# Designing an antibody Fv against a Steinernema VWFC domain-containing protein

The target, a VWFC domain-containing protein from Steinernema: MNVLIPLFFAVLVSAQAERSYLPGSWSAWTNVCTDVCGLCGTTVRIRRCLAGTCVGDVREDTKERCGPELCPFPRRTCCGSAKPGREGKHIVCVEPANA

The starting Fv, numbered sequentially along each chain: VH: EVQLQESGPSLVKPSQTLSLTCSVTGDSITRGKWSWIRKFPGNKLEYMGYISPDGDTYYHPSLKSRISITRDTSKNQHYLQLSSVTTEDTATYYCANLDKDYWGEGTLVTVSA VL: DIVLTQSPATLSVTPGDSVSLSCRASQSVDLLLHWYQQKSHESPRLLIKYVFILESGIPSRFSGSGSGTDFTLSINSVETEDFGMYFCQQAHGTTLTFGGGTKLEIK

Folding the sequences together gives this model.
Amino acid sequence: MNVLIPLFFAVLVSAQAERSYLPGSWSAWTNVCTDVCGLCGTTVRIRRCLAGTCVGDVREDTKERCGPELCPFPRRTCCGSAKPGREGKHIVCVEPANA
Amino acid sequence: EVQLQESGPSLVKPSQTLSLTCSVTGDSITRGKWSWIRKFPGNKLEYMGYISPDGDTYYHPSLKSRISITRDTSKNQHYLQLSSVTTEDTATYYCANLDKDYWGEGTLVTVSA
Amino acid sequence: DIVLTQSPATLSVTPGDSVSLSCRASQSVDLLLHWYQQKSHESPRLLIKYVFILESGIPSRFSGSGSGTDFTLSINSVETEDFGMYFCQQAHGTTLTFGGGTKLEIK
């Protein structure tokens, strides 16, 4: 029963290093929508380095649209090509089917 | 490099219409929201309104009867018109795209008899 | 409209001091709170977005904290280039609003 120490050690060091990455402790990601209504926003994920030196980004801009609630007056109800439509039992801004 | 430049008269008489032009180079005004913001003496900032990519506008309710924001996409310019001005409209006027942190240099407009 | 109240109105400090600037919202703005700097004869400049995300090119001595209605901009070891006006801005309400500003000036 012989384990190849160099390769197994490299894999273990990588796994141990991830568990031992507490010096660079990240908070959980929090999703923020760049606008609150009209399907006008996109989702940004943000996090903070809570301790040590963190590797990676604090912010990730996604292309996922968000904020589907209808905008109240005086704002336009939905942005761009989005229009009021049904999602479940709620009326929200949706993209037209042939968008 | 994106540049925004305000232009128009620096002195306007009460009851007249204030008209400003924002000339944009380096990006297209058909993308994103293009806004007007003003800074009063005493350093108070007021968001006045925007024009959106589809040409729709939003105006602050306190200004809605007096403000017009329009654009000419062939010139890559957008415009502010503020009617029936009083001395309380004296401010530095900025054009901006807040999503991109683009700001013009600002232009001081004084309303005085 | 959501009212943003900044305090103090003026903060007089010596370079090297560490300072905190307060912004309080009349109702929750979630994380949609941003900080701008404006120096004399310049346009506003975005420092911090979403409460605590430092914009590219902004020195690490700037930081932001808070949530909901209470927010703080902190400057660790103020430098001479930091003097000027600081504004918070919210993007949660139907109308974007700015705080009244804090003037950071040399003592």
């Amino acid at each position: 029963m012989n384990v190849l120490i160099p390769l197994f050690f490299a894999v273990l060091v990588s796994a141990q290093a991830e568990r031992s990455y507490l010096p660079g402790s990240w908070s959980a990601w929090t999703n923020v929508c760049t606008d609150v209504c009209g399907l006008c926003g996109t989702t940004v994920r943000i996090r903070r380095c809570l301790a040590g030196t963190c590797v990676g980004d604090v912010r990730e801009d996604t292309k996922e649209r968000c904020g589907p609630e209808l905008c109240p007056f005086p704002r336009r109800t939905c942005c761009g090509s989005a229009k009021p439509g049904r999602e479940g039992k709620h009326i929200v801004c949706v993209e037209p089917a042939n968008a | 490099e994106v540049q925004l430049q305000e232009s128009g008269p620096s002195l306007v008489k009460p009851s007249q219409t204030l008209s400003l032009t924002c000339s944009v180079t380096g990006d297209s005004i058909t993308r994103g929201k293009w806004s007007w913001i003003r800074k009063f003496p005493g350093n108070k900032l007021e968001y006045m309104g925007y024009i959106s990519p589809d040409g729709d506008t939003y105006y602050h309710p306190s200004l809605k009867s007096r403000i017009s924001i329009t654009r000419d996409t062939s010139k890559n310019q957008h415009y502010l018109q503020l009617s029936s001005v009083t001395t309380e409209d004296t401010a530095t006027y900025y054009c901006a795209n807040l999503d991109k942190d683009y700001w013009g240099e600002g232009t001081l407009v004084t309303v005085s008899a | 409209d959501i009212v943003l109240t900044q305090s103090p109105a003026t903060l007089s400090v010596t370079p090297g001091d560490s300072v905190s600037l307060s912004c309080r919202a009349s109702q929750s703005v979630d994380l949609l709170l941003h900080w701008y700097q404006q120096k004399s004869h310049e346009s506003p400049r975005l420092l911090i977005k979403y409460v605590f995300i430092l914009e590219s090119g902004i020195p690490s001595r700037f930081s932001g904290s808070g949530s909901g209605t209470d927010f703080t901009l902190s400057i660790n070891s103020v430098e001479t280039e930091d003097f000027g006006m600081y504004f918070c801005q919210q993007a949660h309400g139907t109308t974007l609003t700015f705080g009244g500003g804090t003037k950071l000036e040399i003592k």

All structures and binding effects here come from a predictive model, not from laboratory experiments.

## Light CDR-L1 and heavy CDR-H2

The starting Fv is the reference until a design outdoes it. The first design puts phenylalanine in place of light Leu32, which grazes the target's Val32, Cys33 and Val36. Incorporating this swap is predicted to reduce affinity. The model cannot place the binder reliably, perhaps because a rigid ring fits poorly in the leucine's space.

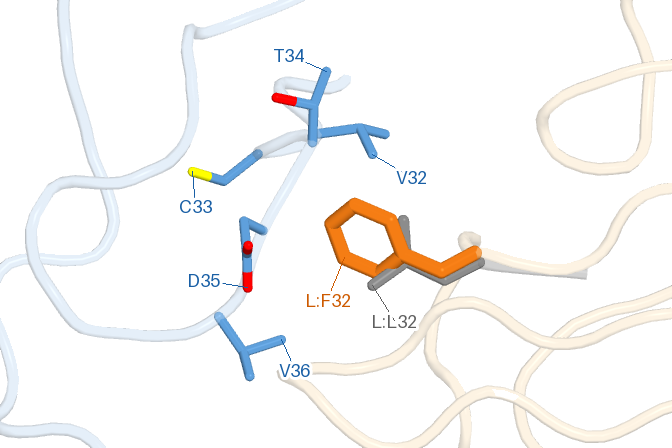
Phenylalanine (orange) in place of light Leu32 (gray), overlaid on the reference pose beside target residues Val32 to Val36 (blue). Only one of the repeated predictions is pictured each time, with dashes for its possible hydrogen bonds; only those that persist from model to model count as bonds in the text.

Next comes leucine in place of heavy Asp56, which lies against the target's Arg76 and forms a salt bridge with it. As long as this swap is included, the binder is expected to fall far short of the reference. No dependable pose emerges. Leucine is similar in size but uncharged, so the lost ion pair is the likely cause.

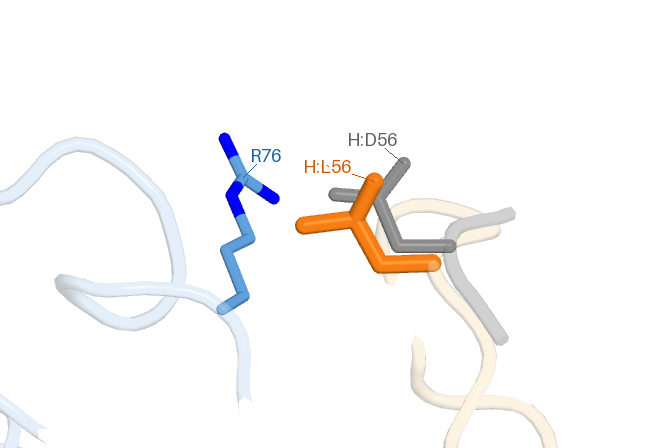
Leucine in place of heavy Asp56, overlaid on the reference pose with target Arg76.

## Light CDR-L2 and CDR-L3

This design puts tyrosine in place of both light Phe52, which rests on the target's Ile46 and Arg48, and light His92, which brushes the target's Val36. What happens to predicted binding is that it goes up, making this the reference. Light Tyr52 keeps the same partners, light Tyr92 settles onto Val36, and light Thr94 gains contact with the target's Arg75. The larger ring at light 92 may cover the valine better, though neither swap is tested alone.

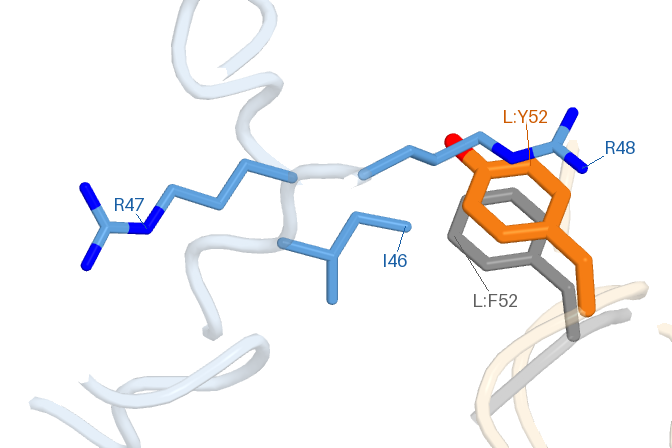
Tyrosine in place of light Phe52, with target Ile46, Arg47 and Arg48.

Now arginine stands in place of light Tyr52, and asparagine in place of light Ile53. The tyrosine contacts the target's Ile46 and Arg48, and the isoleucine its Ile46, Val58 and Arg59. Here the swaps sharply lower modelled binding, and the pose is uncertain. Plausibly, they strip nonpolar cover from Ile46 while bringing positive charge toward the target's arginines.

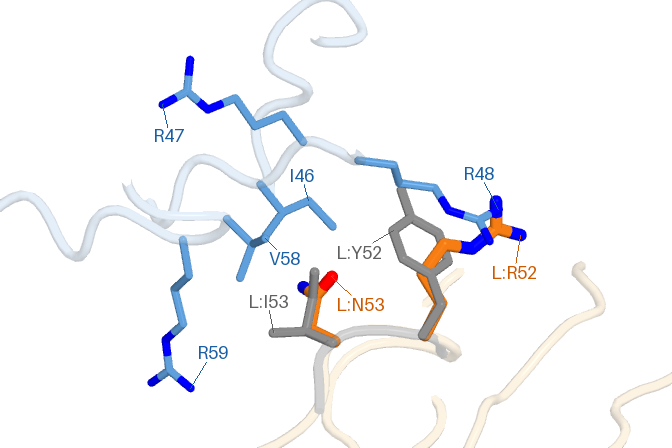
Arginine and asparagine in place of light Tyr52 and Ile53, overlaid on the reference pose with target Ile46, Arg48, Val58 and Arg59.

## Heavy CDR-H2

Consider phenylalanine in place of heavy Tyr50, which only skims the target's Arg75. Incorporating it is predicted to reduce affinity greatly, and no trustworthy pose is found. So slight a contact does not explain the loss; the missing hydroxyl might matter within the antibody itself.

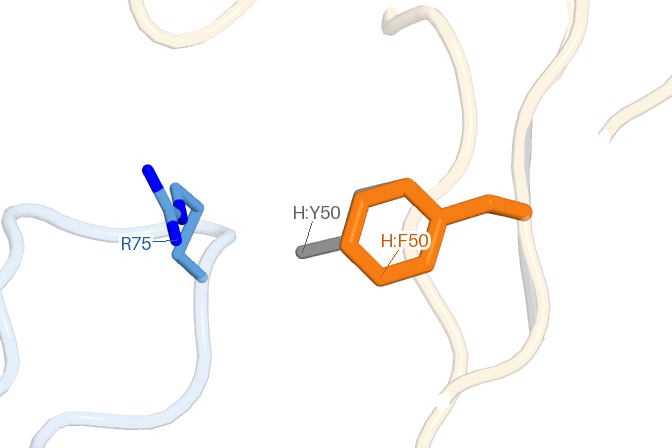
Phenylalanine in place of heavy Tyr50, overlaid on the reference pose with target Arg75.

Another design has glutamate in place of heavy Asp54, which hydrogen-bonds to the backbone of the target's Gly80. With this swap included, the binder is expected to outbind the reference, and so replaces it. Heavy Glu54 lies against Gly80. Its extra methylene probably adds reach while keeping a negative charge near the target's Arg76.

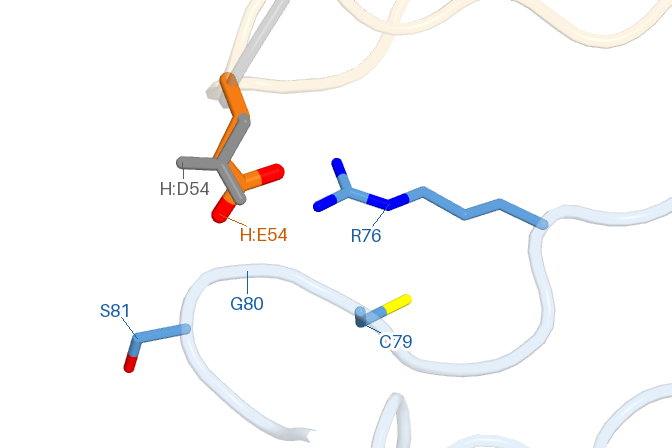
Glutamate in place of heavy Asp54, with target Arg76, Cys79, Gly80 and Ser81.

## Around the target's Val32 and Ile46

Take asparagine in place of light Leu32, now resting on the target's Val32, with arginine in place of light Tyr52, which contacts the target's Ile46 and Arg48. Predicted binding goes down steeply, and the model settles on no clear pose. Both swaps put polar groups against nonpolar side chains, and either could be responsible.

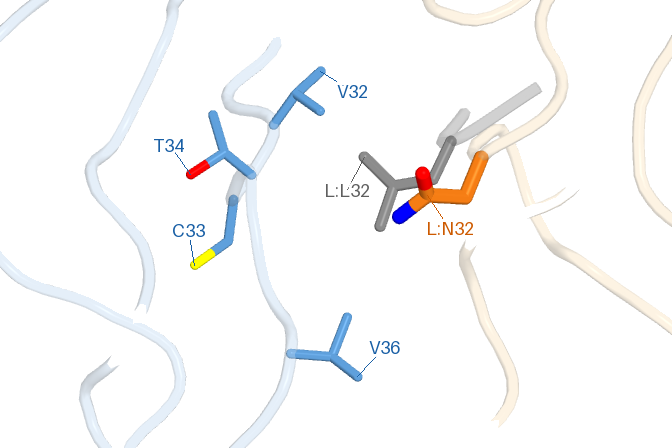
Asparagine in place of light Leu32, overlaid on the reference pose with target Val32, Cys33, Thr34 and Val36.

The next design puts valine in place of heavy Tyr58, which lies on the target's Pro74 and Arg75, and leucine in place of light Tyr50, which covers the target's Val32, Val44 and Ile46. Here the swaps lower computed binding by a wide margin. The binder shifts: heavy Val58 has no stable partner, light Leu50 meets the target's Thr30, Val32 and Ile46, and heavy Glu54 and light Leu32 lose their contacts. Shrinking side chains on both chains at once may leave too little to hold the pose.

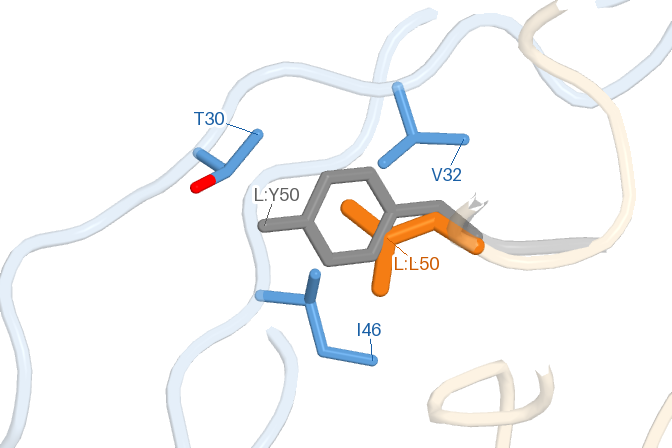
Leucine in place of light Tyr50, with the reference overlaid on the new pose near target Thr30, Val32 and Ile46.

Now tryptophan goes in place of light Tyr50, over that same patch, and valine in place of light Ile53, which touches the target's Ile46, Val58 and Arg59. Incorporating both is predicted to boost affinity, and this becomes the reference. Light Trp50 keeps the tyrosine's partners and reaches Arg59, while light Val53 holds only Ile46. Light Tyr52 gains the target's Arg47, and light Leu32 leaves the target's Val32. The broad indole probably suits this patch, with valine perhaps making room, but their contributions cannot be separated.

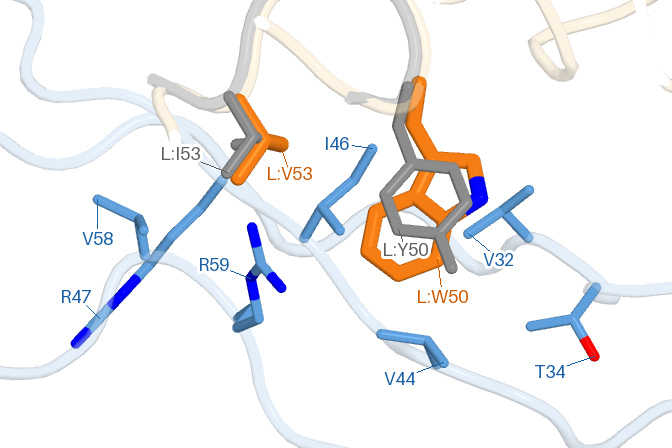
Tryptophan and valine in place of light Tyr50 and Ile53, with target Val32, Val44, Ile46, Val58 and Arg59.

## The target's arginines and their neighbours

This design has glutamate in place of heavy Tyr50, which skims the target's Arg75, and alanine in place of heavy Tyr58, which rests on its Pro74 and Arg75. As long as both are included, the binder is expected to underperform the reference. It docks differently, with heavy Glu50 hydrogen-bonding to the target's Tyr21 and heavy Ala58 lying against that residue. Removing both rings may undermine the original fit.

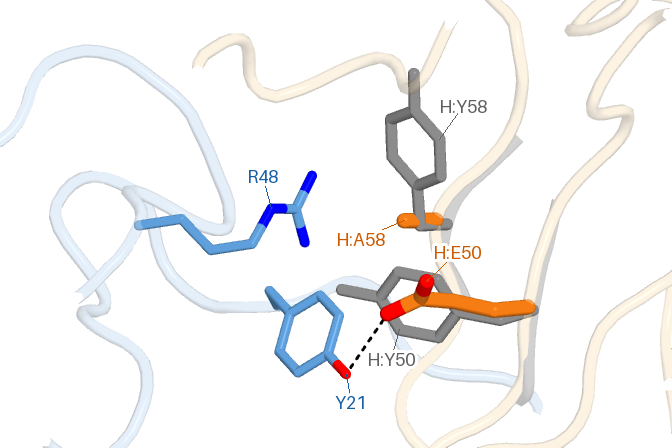
Glutamate and alanine in place of heavy Tyr50 and Tyr58, with the reference overlaid on the new pose near target Tyr21 and Arg48.

Next, glycine goes in place of heavy Asp56, the salt-bridge partner of the target's Arg76, and arginine in place of light Tyr52, which spans the target's Ile46, Arg47 and Arg48. What happens to modelled binding is that it drops heavily, with no reliable pose. Charge is a likely reason, since an attraction is removed and a possible repulsion added.

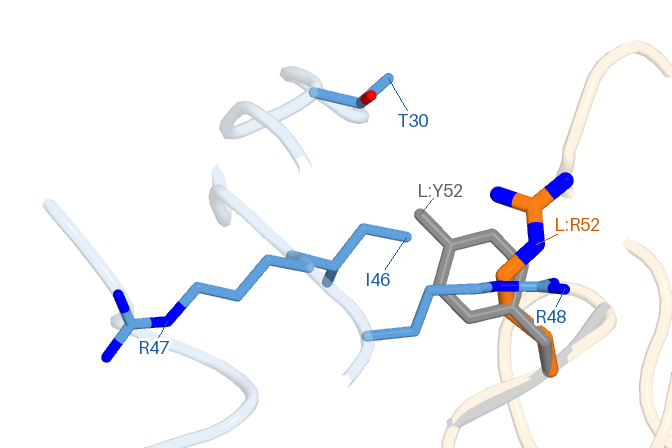
Arginine in place of light Tyr52, overlaid on the reference pose with target Ile46, Arg47 and Arg48.

Another design pairs phenylalanine in place of light Leu31, which touches the target's Val32, with arginine in place of light Tyr52, on the target's Ile46, Arg47 and Arg48. Here the swaps greatly lower predicted binding, and the pose is unresolved. The arginine is the common suspect across several designs, but it never appears alone, so the phenylalanine's effect is unknown.

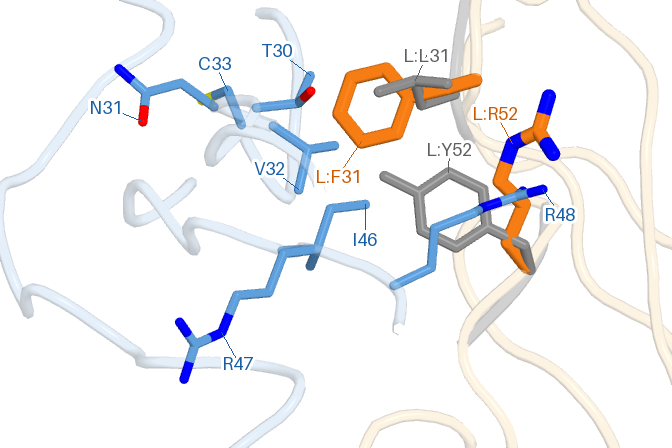
Phenylalanine and arginine in place of light Leu31 and Tyr52, overlaid on the reference pose with target Val32, Ile46, Arg47 and Arg48.

Now arginine stands in place of light Thr94, which lies against the target's Arg75. Incorporating it is predicted to reduce affinity. Light Arg94 contacts the target's Pro72 instead, and light Tyr92 loses the target's Val36. A long, positive side chain may turn away from Arg75 and disturb its own loop.

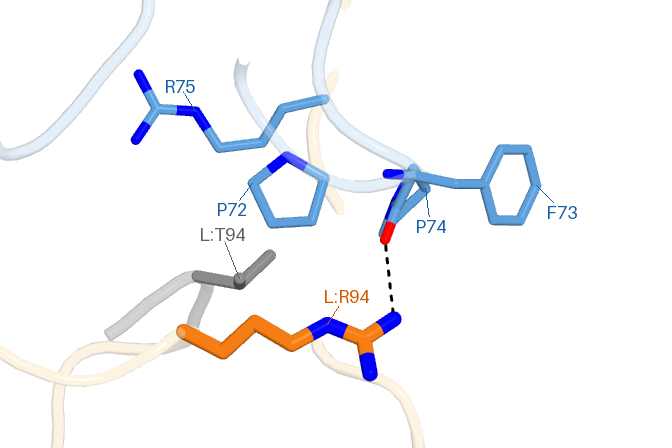
Arginine in place of light Thr94, with target Pro72, Phe73, Pro74 and Arg75.

## Heavy CDR-H2 and light CDR-L1

Consider leucine in place of heavy Tyr58, which rests on the target's Pro74 and Arg75. With it included, the binder is expected to outbind the reference, so the swap is kept. Heavy Leu58 touches only Arg75, while heavy Glu54 gains contact with the target's Arg76. A slimmer side chain that still reaches Arg75 may let the loop sit closer.

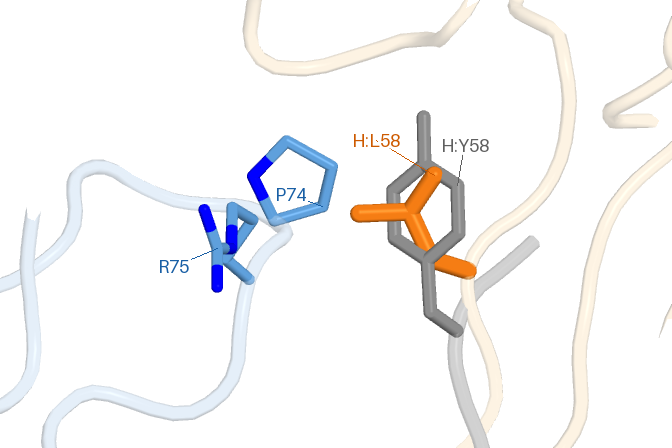
Leucine in place of heavy Tyr58, with target Pro74 and Arg75.

The next design puts methionine in place of heavy Leu58, on the target's Arg75, and isoleucine in place of heavy Glu54, which lies against the target's Arg76 and Gly80 and hydrogen-bonds to the Gly80 backbone. Computed binding goes down sharply. The pose shifts, and neither new residue keeps a lasting contact. Also lost are heavy Lys33's salt bridge to the target's Asp35, light Leu31's contact with its Val32, and light Gly64's backbone hydrogen bond to its Arg48. Isoleucine cannot replace the carboxylate's bonding, a plausible cause, though methionine may contribute.

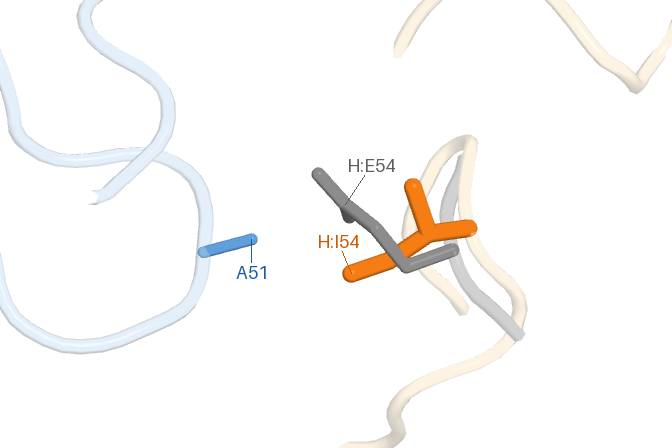
Isoleucine in place of heavy Glu54, with the reference overlaid on the new pose near target Ala51.

This design has tyrosine back in place of heavy Leu58, on the target's Arg75, and phenylalanine in place of light Leu32, which grazes the target's Val32, Cys33 and Val36. Here the swaps lower predicted binding substantially. Heavy Tyr58 regains the target's Pro74, light Phe32 only brushes Cys33 and Val36, and light Tyr92 loses Val36, perhaps crowded by the new ring. Leucine fares better at each position in the earlier single swaps, so both changes probably contribute.

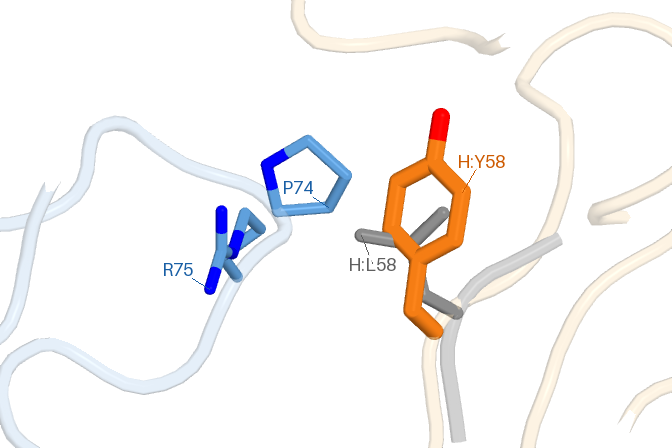
Tyrosine in place of heavy Leu58, with target Pro74 and Arg75.

## The whole interface

The best design carries heavy Glu54 and Leu58 with light Trp50, Tyr52, Val53 and Tyr92. It is predicted to bind far better than the starting Fv, and its interface is modelled with confidence.

Its sequences: VH: EVQLQESGPSLVKPSQTLSLTCSVTGDSITRGKWSWIRKFPGNKLEYMGYISPEGDTLYHPSLKSRISITRDTSKNQHYLQLSSVTTEDTATYYCANLDKDYWGEGTLVTVSA VL: DIVLTQSPATLSVTPGDSVSLSCRASQSVDLLLHWYQQKSHESPRLLIKWVYVLESGIPSRFSGSGSGTDFTLSINSVETEDFGMYFCQQAYGTTLTFGGGTKLEIK

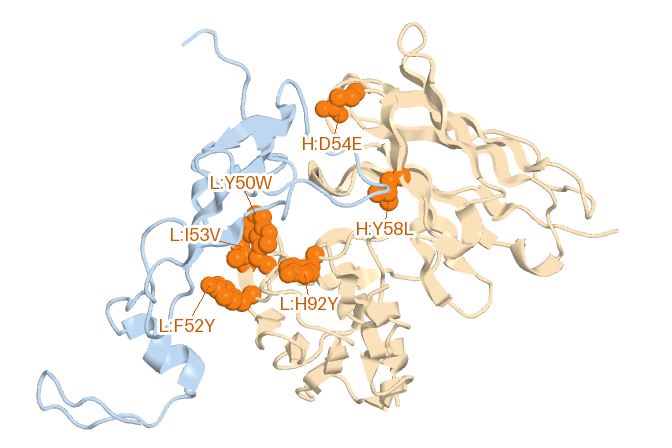
The final complex, with the target pale blue, the binder pale orange and side chains that differ from the start as orange spheres.

On the light chain, the predictions favor aromatic and nonpolar cover: Trp50 over the target's Val32, Val44, Ile46 and Arg59, Tyr52 along its Ile46 to Arg48, Val53 on its Ile46, and Tyr92 on its Val36. They also favor leucine at light 32 and threonine at light 94.

On the heavy chain, they favor acidic side chains at 54 and 56 near the target's Arg76, with leucine at 58 and tyrosine at 50 beside its Arg75. The best design also retains salt bridges from heavy Lys33 to the target's Asp35 and from light Glu55 to its Arg59, though neither position is varied.

The predictions disfavor removing the acids at heavy 54 and 56, dropping the hydroxyl of heavy Tyr50, or placing phenylalanine at light 32. They also argue against adding positive charge beside the target's arginines, directly at light 94 and, from paired swaps only, at light 52.